# Designing a nanobody against the copper chaperone PCu(A)C

The target is the copper chaperone PCu(A)C from Leptospira ryugenii.

Target sequence: MLFQVILSFSCTKIQLNPENQTNAFQVRSVPEGVTLSVAYGTWAPKVKAEAKLVGIHIQDFQLVEWHESQIDERAVMRMKKVNLPLSIPPGSVFTFSPSGTHLMLLGRKRNIQKGDRLPLSFVFETGESESYEAIVE

Starting nanobody, numbered sequentially along the chain: EVQLVESGGGLVQAGGSLRLSCVASGIDIGDYLVAWYRQPPGNERDWVATIFGDYINEADSVKGRFTVSRDNAKNTLYLQMNSLEPEDTATYYCWDLINKIWGQGTLVTVSS

A model of the two together, with the target as the first chain:
């Protein structure tokens, strides 16, 4: 009950992000021994001019890869890695979802559990970065 | 529509071998993360093995006895199970991490 009211208020005021999009990210929990996962969410880059994304990092994983799904001419879903650098126009919004773009997380070093908060950063060619938290679900 | 269909389960004596198959439709098995899980009678589902690209990992309890592989031309994932023990008795499922799709499972019973 109070939970939903708080989330609505947080989206409009506490996040201080008036552009109608929330930079919120989720990581799927995986069993012990599994060293792969995936992150989803919405990223609205804060760049003011076209920038080049050169890296994505998340705590407790060695590597983050940008993958895109698409349906081929035979109606089969394919998923392919997109190599960085990636040009990011100002005003871009990226939705990471199971049917589209995926942040594949590789080489997990530590056990992660539901509720864990993992620092996530997007790094640009200029050395600037944008930092967020991903929540394990 | 994404579907995963397991087969190859059955009754086998301890020390024996079985090969399970998981046929995928709606996804290309070579591109997607697919895993084997098992559910022993009266227990929760346990992870067995995962394959994604060149990345392969097996649970410690099956390492050296089970091997995961795939045939992209048949869009099929395999689990080769050797040196089977009674504690390997379970329903075996394949699972797609991205789409959150489970197969229906195939029962393996290992008799002593």
């Amino acid at each position: 009950m109070l939970f939903q009211v708080i989330l609505s208020f947080s989206c409009t005021k506490i996040q201080l992000n008036p552009e109608n999009q929330t930079n919120a990210f989720q990581v799927r929990s995986v069993p012990e021994g599994v060293t792969l996962s995936v992150a989803y969410g919405t990223w609205a880059p804060k760049v003011k001019a076209e920038a080049k994304l050169v890296g994505i990092h998340i705590q407790d994983f060695q590597l983050v890869e940008w993958h895109e799904s698409q349906i081929d001419e035979r109606a089969v879903m394919r998923m392919k890695k997109v190599n960085l650098p990636l040009s990011i126009p100002p005003g871009s919004v990226f939705t990471f979802s199971p049917s589209g773009t995926h942040l594949m997380l590789l080489g997990r070093k530590r056990n992660i559990q539901k509720g864990d908060r993992l620092p996530l950063s997007f790094v640009f060619e200029t050395g600037e970065s944008e930092s967020y938290e991903a929540i394990v679900e | 529509e994404v579907q995963l269909v397991e087969s190859g389960g059955g009754l086998v004596q301890a020390g024996g071998s079985l090969r399970l198959s998981c046929v995928a439709s709606g996804i290309d098995i070579g591109d997607y993360l697919v895993a084997w899980y098992r559910q022993p009678p009266g227990n929760e589902r346990d992870w067995v093995a995962t394959i994604f690209g060149d990345y392969i990992n097996e649970a410690d309890s099956v390492k050296g006895r089970f091997t995961v592989s795939r045939d992209n031309a048949k869009n099929t994932l395999y689990l080769q199970m050797n040196s089977l023990e009674p504690e390997d008795t379970a329903t075996y499922y394949c699972w797609d991490l991205i789409n959150k799709i489970w197969g229906q499972g195939t029962l393996v019973t290992v008799s002593s």

Every structure and binding effect described here is computed, not measured.

## Phe52→Ser and Asn99→Leu

Problem: The binder's Phe52 rests against the target's Leu36, Met79, Met104 and Leu106, while its Asn99 grazes target Met77 and Pro98. How does a variant with Phe52→Ser and Asn99→Leu fare against the starting design?

Solution: It is predicted to fare worse, so the start remains the working design. No reliable binding pose emerges. Serine probably cannot cover the hydrophobic patch as phenylalanine does, though neither change is tested alone.

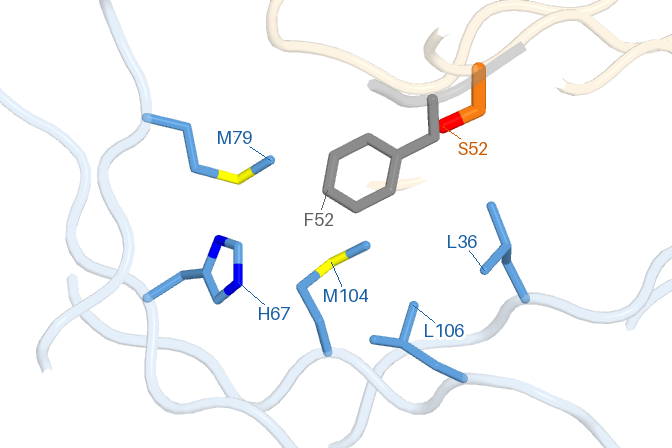
Phe52→Ser near target Leu36, Met79, Met104 and Leu106, with the old side chain gray, the new one orange and target residues blue. In every panel, a dashed line is a polar contact in that particular model; a bond that most other predictions lack is treated as absent in the text.

## Asp28→Trp and Leu33→Tyr

Problem: The binder's Asp28 forms a salt bridge with target Arg78 and a backbone hydrogen bond with target Met77. Its Leu33 touches target Leu36. Do Asp28→Trp and Leu33→Tyr gain or lose affinity?

Solution: The variant loses predicted affinity and is dropped. Its placement is uncertain, but two large aromatic side chains may crowd the interface.

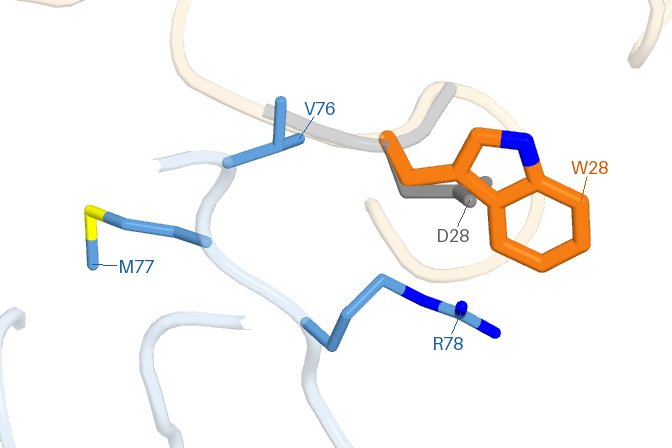
Asp28→Trp beside target Val76, Met77 and Arg78.

## Asp31→Tyr and Phe52→Tyr

Problem: The binder's Asp31 pairs with target Arg78 and hydrogen-bonds to the backbone of target Met79. Its Phe52 covers the hydrophobic patch. Do Asp31→Tyr and Phe52→Tyr improve affinity?

Solution: No, predicted affinity drops sharply, and the working design stands. The variant removes a charge and adds bulk, but without a dependable pose, contacts cannot explain the size of the loss.

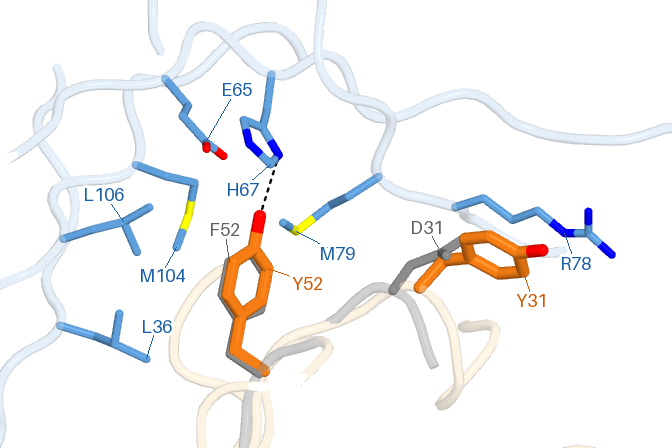
Asp31→Tyr and Phe52→Tyr with target Leu36, Arg78, Met79 and Met104.

## Gly26→Ser and Tyr32→Lys

Problem: In the binder's first recognition loop, CDR1, Gly26 bonds backbone to backbone with target Met77. Its Tyr32 lies along target Met77, Arg78 and Met79 and hydrogen-bonds to target Ser69. How do Gly26→Ser and Tyr32→Lys fare?

Solution: They fare worse in the prediction, give no trustworthy pose and are discarded. Lysine may be repelled by target Arg78, and serine may restrict the loop's backbone.

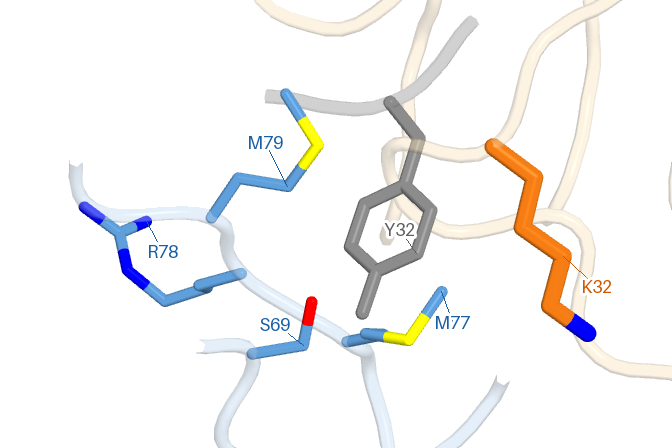
Tyr32→Lys near target Ser69, Met77, Arg78 and Met79.

## Tyr32→Phe and Phe52→Asn

Problem: The binder's Tyr32 and Phe52 both touch target Met79, and the tyrosine also bonds to target Ser69. Is affinity gained or lost with Tyr32→Phe and Phe52→Asn?

Solution: Much predicted affinity is lost, so the working design stays. The pose is unresolved. A second polar replacement for Phe52 suggests that the patch needs a hydrophobic partner, although the missing Tyr32 hydroxyl could contribute.

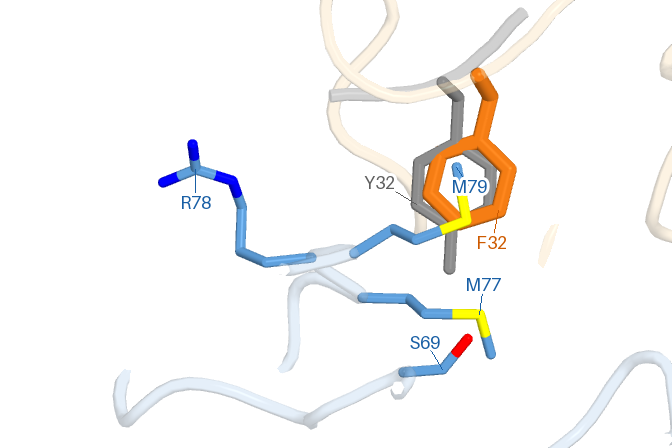
Tyr32→Phe near target Ser69, Met77, Arg78 and Met79.

## Asp28→Leu and Lys100→His

Problem: The binder's Asp28 pairs with target Arg78, while its Lys100 sits against target Arg28, another positive charge. Do Asp28→Leu and Lys100→His improve affinity?

Solution: No, computed affinity drops, and neither change is kept. With no convincing pose, the cause is unclear. Leucine, like tryptophan, may be too bulky for position 28.

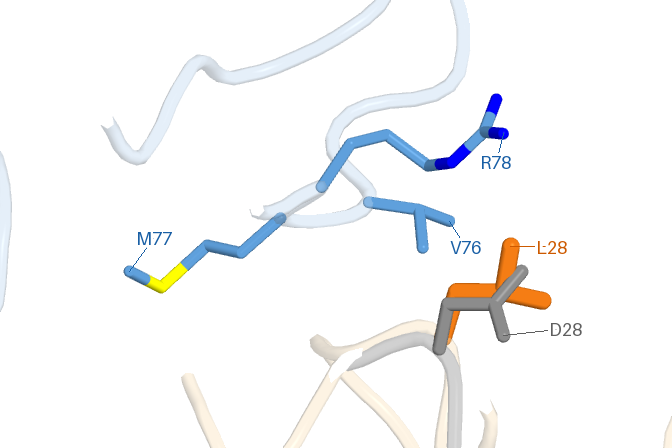
Asp28→Leu beside target Val76, Met77 and Arg78.

## Asn99→Leu and Lys100→Asp

Problem: In the binder's CDR3, Asn99 scarcely reaches target Met77 and Pro98, and Lys100 lies against target Arg28. How does the variant with Asn99→Leu and Lys100→Asp fare?

Solution: It is predicted to fare better and becomes the working design. Leu99 settles against target Met77 and Pro98, while Asp100 only brushes target Arg28. Added hydrophobic contact and relief of charge repulsion are both plausible contributors.

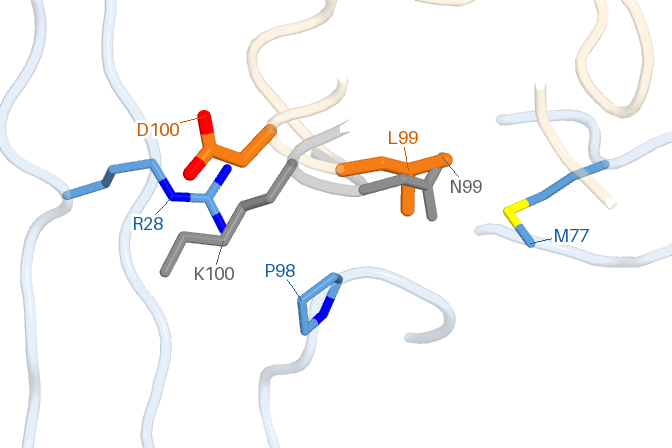
Asn99→Leu and Lys100→Asp with target Arg28, Met77 and Pro98.

## Leu97→Phe and Ile98→Leu

Problem: The binder's Leu97 touches target Leu36 and Ser37. Its Ile98 contacts target Met79, Pro98, His102 and Met104, with backbone hydrogen bonds to target Arg28 and Tyr40. Do Leu97→Phe and Ile98→Leu gain or lose affinity?

Solution: Neither; predicted affinity is about unchanged, and the working design stays. Phe97 spreads over target Arg28, Val30, Ser37 and Val38, but Leu98 retains only target His102. Gains at one position may offset losses at the other.

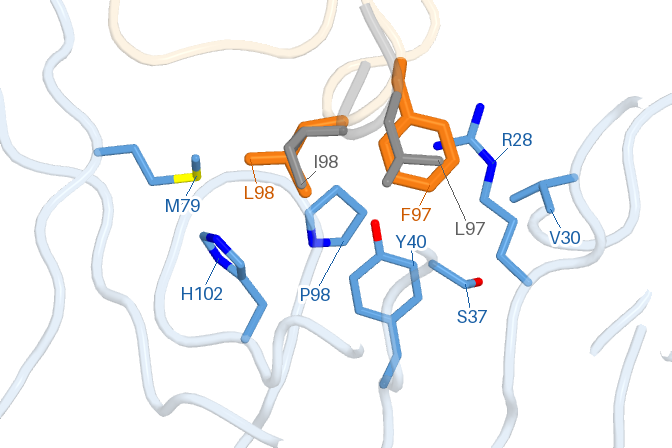
Leu97→Phe and Ile98→Leu with target Arg28, Val30, Ser37, Tyr40 and His102.

## Asp31→Phe and Phe52→Tyr

Problem: The binder's Asp31 makes polar bonds to target Arg78 and Met79, and its Phe52 meets target Leu36, Met79, Met104 and Leu106. Do Asp31→Phe and Phe52→Tyr improve affinity?

Solution: No, modelled affinity is roughly steady, and the variant is set aside. Phe31 leans on target Arg78, and Tyr52 on target Leu36 and Met104. New contacts elsewhere, including binder Trp47 with target Pro31, may compensate for the lost bonds. Tyrosine at 52 thus seems tolerable here.

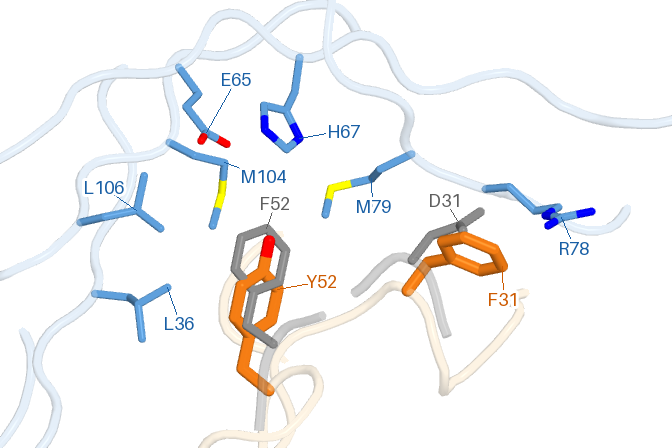
Asp31→Phe and Phe52→Tyr with target Leu36, Arg78, Met79 and Met104.

## Asp28→Ala and Asn57→Asp

Problem: The binder's Asp28 holds its salt bridge to target Arg78, while Asn57, in CDR2, skims target Thr35. How do Asp28→Ala and Asn57→Asp fare?

Solution: They fare better in the prediction, and both are carried forward. Asp57 hydrogen-bonds to the side chain and backbone of target Thr35. Ala28 keeps the backbone bond to target Met77 and still touches target Arg78. The new bonds probably outweigh losing the salt bridge and the bond from binder Tyr32 to target Ser69.

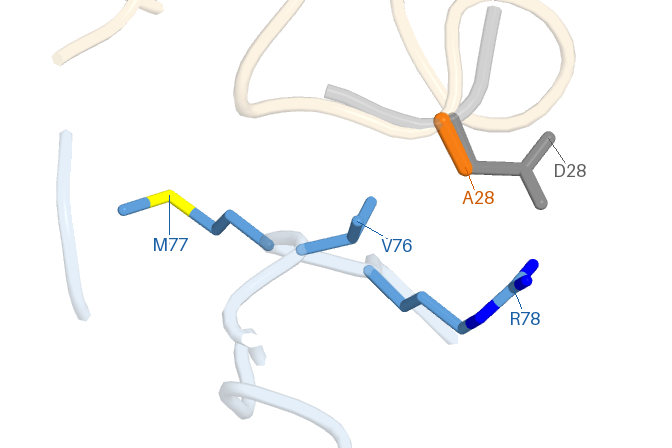
Asp28→Ala beside target Val76, Met77 and Arg78.

## Asp31→Trp and Tyr55→Lys

Problem: The binder's Asp31 touches target Arg78 and bonds to the backbone of target Met79. Its Tyr55 rests on target Leu36 and Leu106. Is affinity gained or lost with Asp31→Trp and Tyr55→Lys?

Solution: Predicted affinity is lost, and the working design stands. Neither new residue keeps a stable target contact, and binder Gly26 loses its bond to target Met77. Tryptophan may displace CDR1, while lysine is a poor match for leucines.

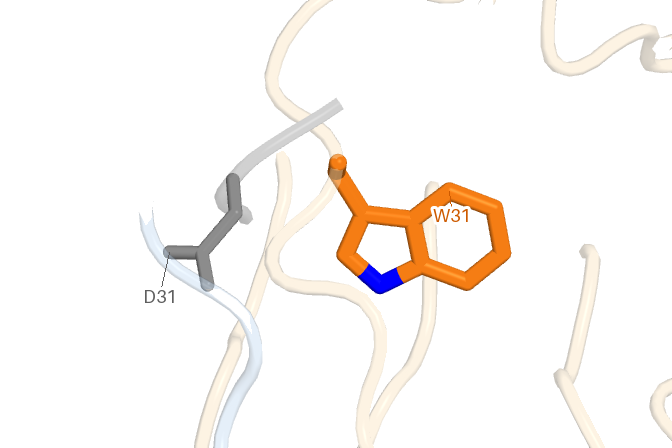
Asp31→Trp, with the old binder overlaid on the new pose and no target residue near enough to draw.

## Tyr32→Asp and Leu33→Lys

Problem: The binder's Tyr32 lines target Met77, Arg78 and Met79, and its Leu33 meets target Leu36 and Met104. Do Tyr32→Asp and Leu33→Lys improve affinity?

Solution: No, predicted affinity falls steeply, and both are discarded. Asp32 hardly reaches target Met79. Lys33 keeps leucine's contacts and hydrogen-bonds to target His67. That bond probably cannot repay losing the ring and placing charges against hydrophobic surface.

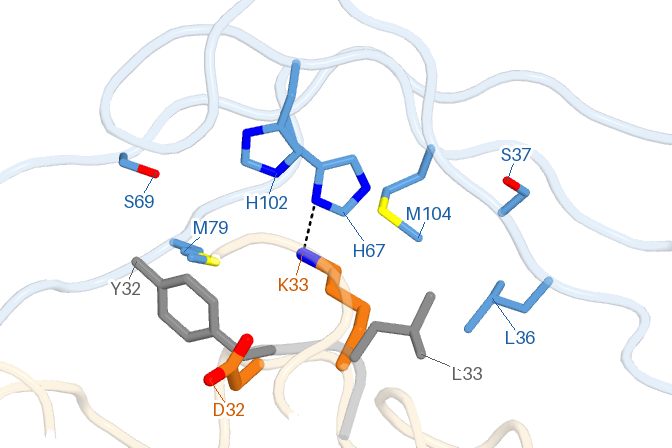
Tyr32→Asp and Leu33→Lys with target Leu36, His67, Met79 and Met104.

## Asp31→Phe and Ile98→Met

Problem: The binder's Asp31 contacts target Arg78 and Met79. Its Ile98 nestles among target Met79, His102 and Met104, with a backbone bond to target Tyr40. How do Asp31→Phe and Ile98→Met fare?

Solution: They are predicted to fare worse and are not kept. Phe31 finds no lasting partner. Met98 bonds through its backbone to target Arg28 but, like leucine earlier, rests only against target His102. Isoleucine's branching near the backbone may fit better, though neither change is isolated.

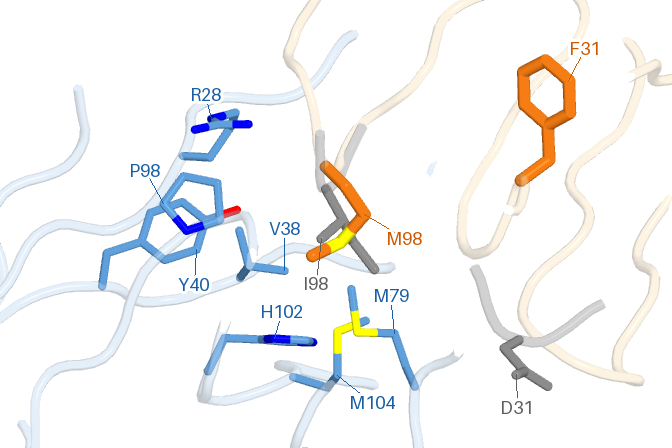
Asp31→Phe and Ile98→Met with target Arg28, Tyr40, Met79, His102 and Met104.

## Leu33→Ala and Leu97→Met

Problem: The binder's Leu33 touches target Leu36 and Met104, and its Leu97 touches target Arg28 and Val38. Do Leu33→Ala and Leu97→Met gain or lose affinity?

Solution: The variant gains predicted affinity and becomes the working design. Ala33 makes only faint contact, while Met97 lies on target Leu36 and Ser37 and preserves a backbone bond to target Arg28. The binder's Asp57, Trp95 and Ile98 pick up target Val34, Arg28 and Val38, respectively. A smaller residue and a more flexible one may together let the surfaces settle closer.

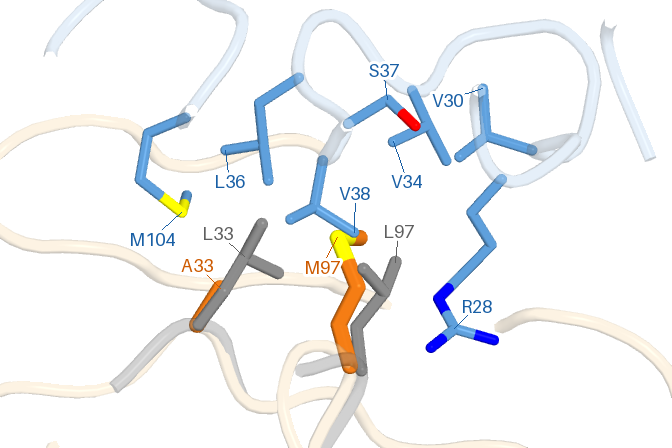
Leu33→Ala and Leu97→Met with target Arg28, Leu36, Ser37, Val38 and Met104.

## Tyr55→Leu and Asp57→Ala

Problem: The binder's Tyr55 touches target Leu106. Its Asp57 touches target Val34 and hydrogen-bonds to target Thr35. Do Tyr55→Leu and Asp57→Ala improve affinity?

Solution: No, computed affinity drops, and the working design stays. Leu55 merely grazes target Leu36, as Ala57 does target Gly33 and Val34. The likely cost is the hydrogen bonding to target Thr35, which a methyl group cannot supply.

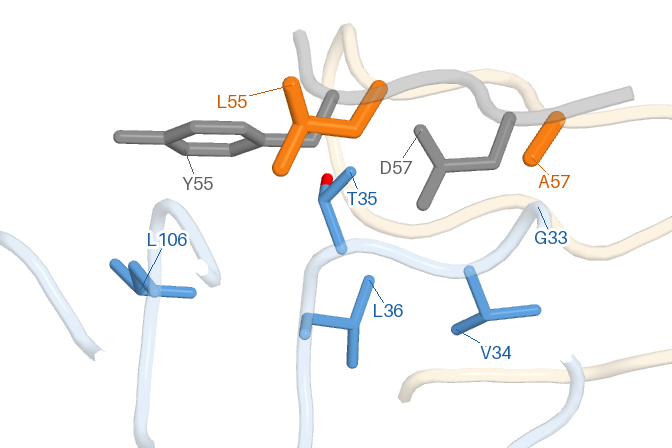
Tyr55→Leu and Asp57→Ala with target Gly33, Val34, Thr35, Leu36 and Leu106.

## Asp54→Thr and Tyr55→Ile

Problem: The binder's Asp54 has no consistent target contact, and its Tyr55 rests on target Leu106. How do Asp54→Thr and Tyr55→Ile fare?

Solution: They are predicted to fare better, and both join the working design. Thr54 also lacks a stable partner, and Ile55 just brushes target Thr35, Leu36 and Leu106. The contacts do not explain this gain.

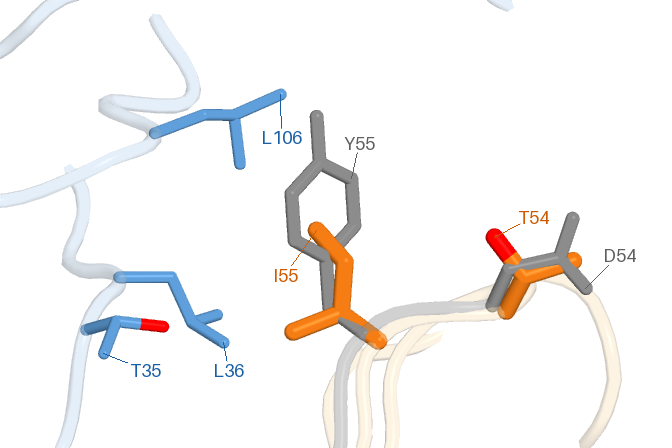
Asp54→Thr and Tyr55→Ile near target Thr35, Leu36 and Leu106.

## Asp57→Thr and Asp100→Gln

Problem: The binder's Asp57 hydrogen-bonds to target Thr35, and its Asp100 now forms a salt bridge with target Arg28. Is affinity gained or lost with Asp57→Thr and Asp100→Gln?

Solution: A great deal of predicted affinity is lost, and the variant is dropped. Thr57 touches target Thr35 without bonding to it. Gln100 offers target Arg28 only a hydrogen bond, and binder Trp95 loses contact with that arginine. Both carboxylates probably matter, though their shares cannot be separated.

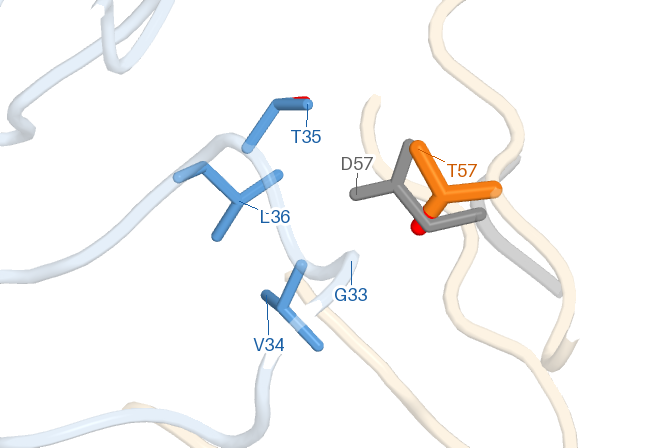
Asp57→Thr beside target Gly33, Val34, Thr35 and Leu36.

## The final design and what the target wants

The best design carries Asp28→Ala, Leu33→Ala, Asp54→Thr, Tyr55→Ile, Asn57→Asp, Leu97→Met, Asn99→Leu and Lys100→Asp. It is predicted to bind far better than the start, with a confidently modelled interface.

Final sequence: EVQLVESGGGLVQAGGSLRLSCVASGIAIGDYAVAWYRQPPGNERDWVATIFGTIIDEADSVKGRFTVSRDNAKNTLYLQMNSLEPEDTATYYCWDMILDIWGQGTLVTVSS

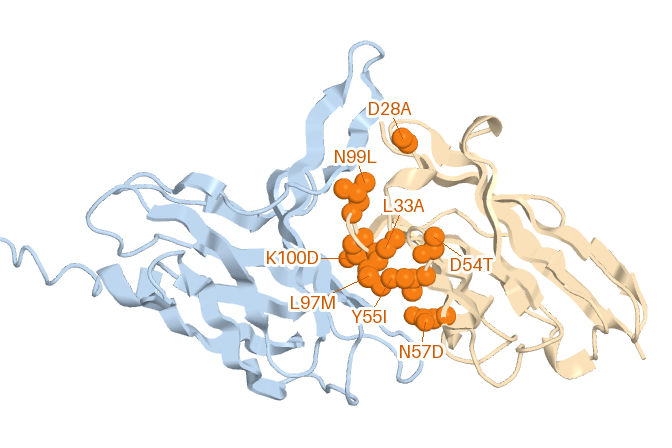
The final complex, with the target pale blue, the binder pale orange and side chains that differ from the start as orange spheres.

Because the changes come in pairs, preferences at single positions are inferences. The predictions favor a hydrophobic center on the binder. An aromatic ring at 52 covers target Leu36, Met79, Met104 and Leu106, and another at 32 lies on target Met77 and Met79. Isoleucine at 98 fits among target Val38, Met79, Pro98, His102 and Met104, flanked by binder Met97 and Leu99. The binder's framework Trp47 covers target Pro31, Gly33 and Val34.

Around this center, the predictions favor binder aspartates at 57 for target Thr35, at 100 for target Arg28 and, less strictly, at 31 for target Arg78. Small residues suit binder positions 26 and 28, whose backbones bond to target Met77, and alanine suits 33 when paired with Met97.

On the binder, the predictions argue against small polar residues at 52, charges at 32 and 33, bulky groups at 28, replacing Ile98, and a positive charge facing target Arg28.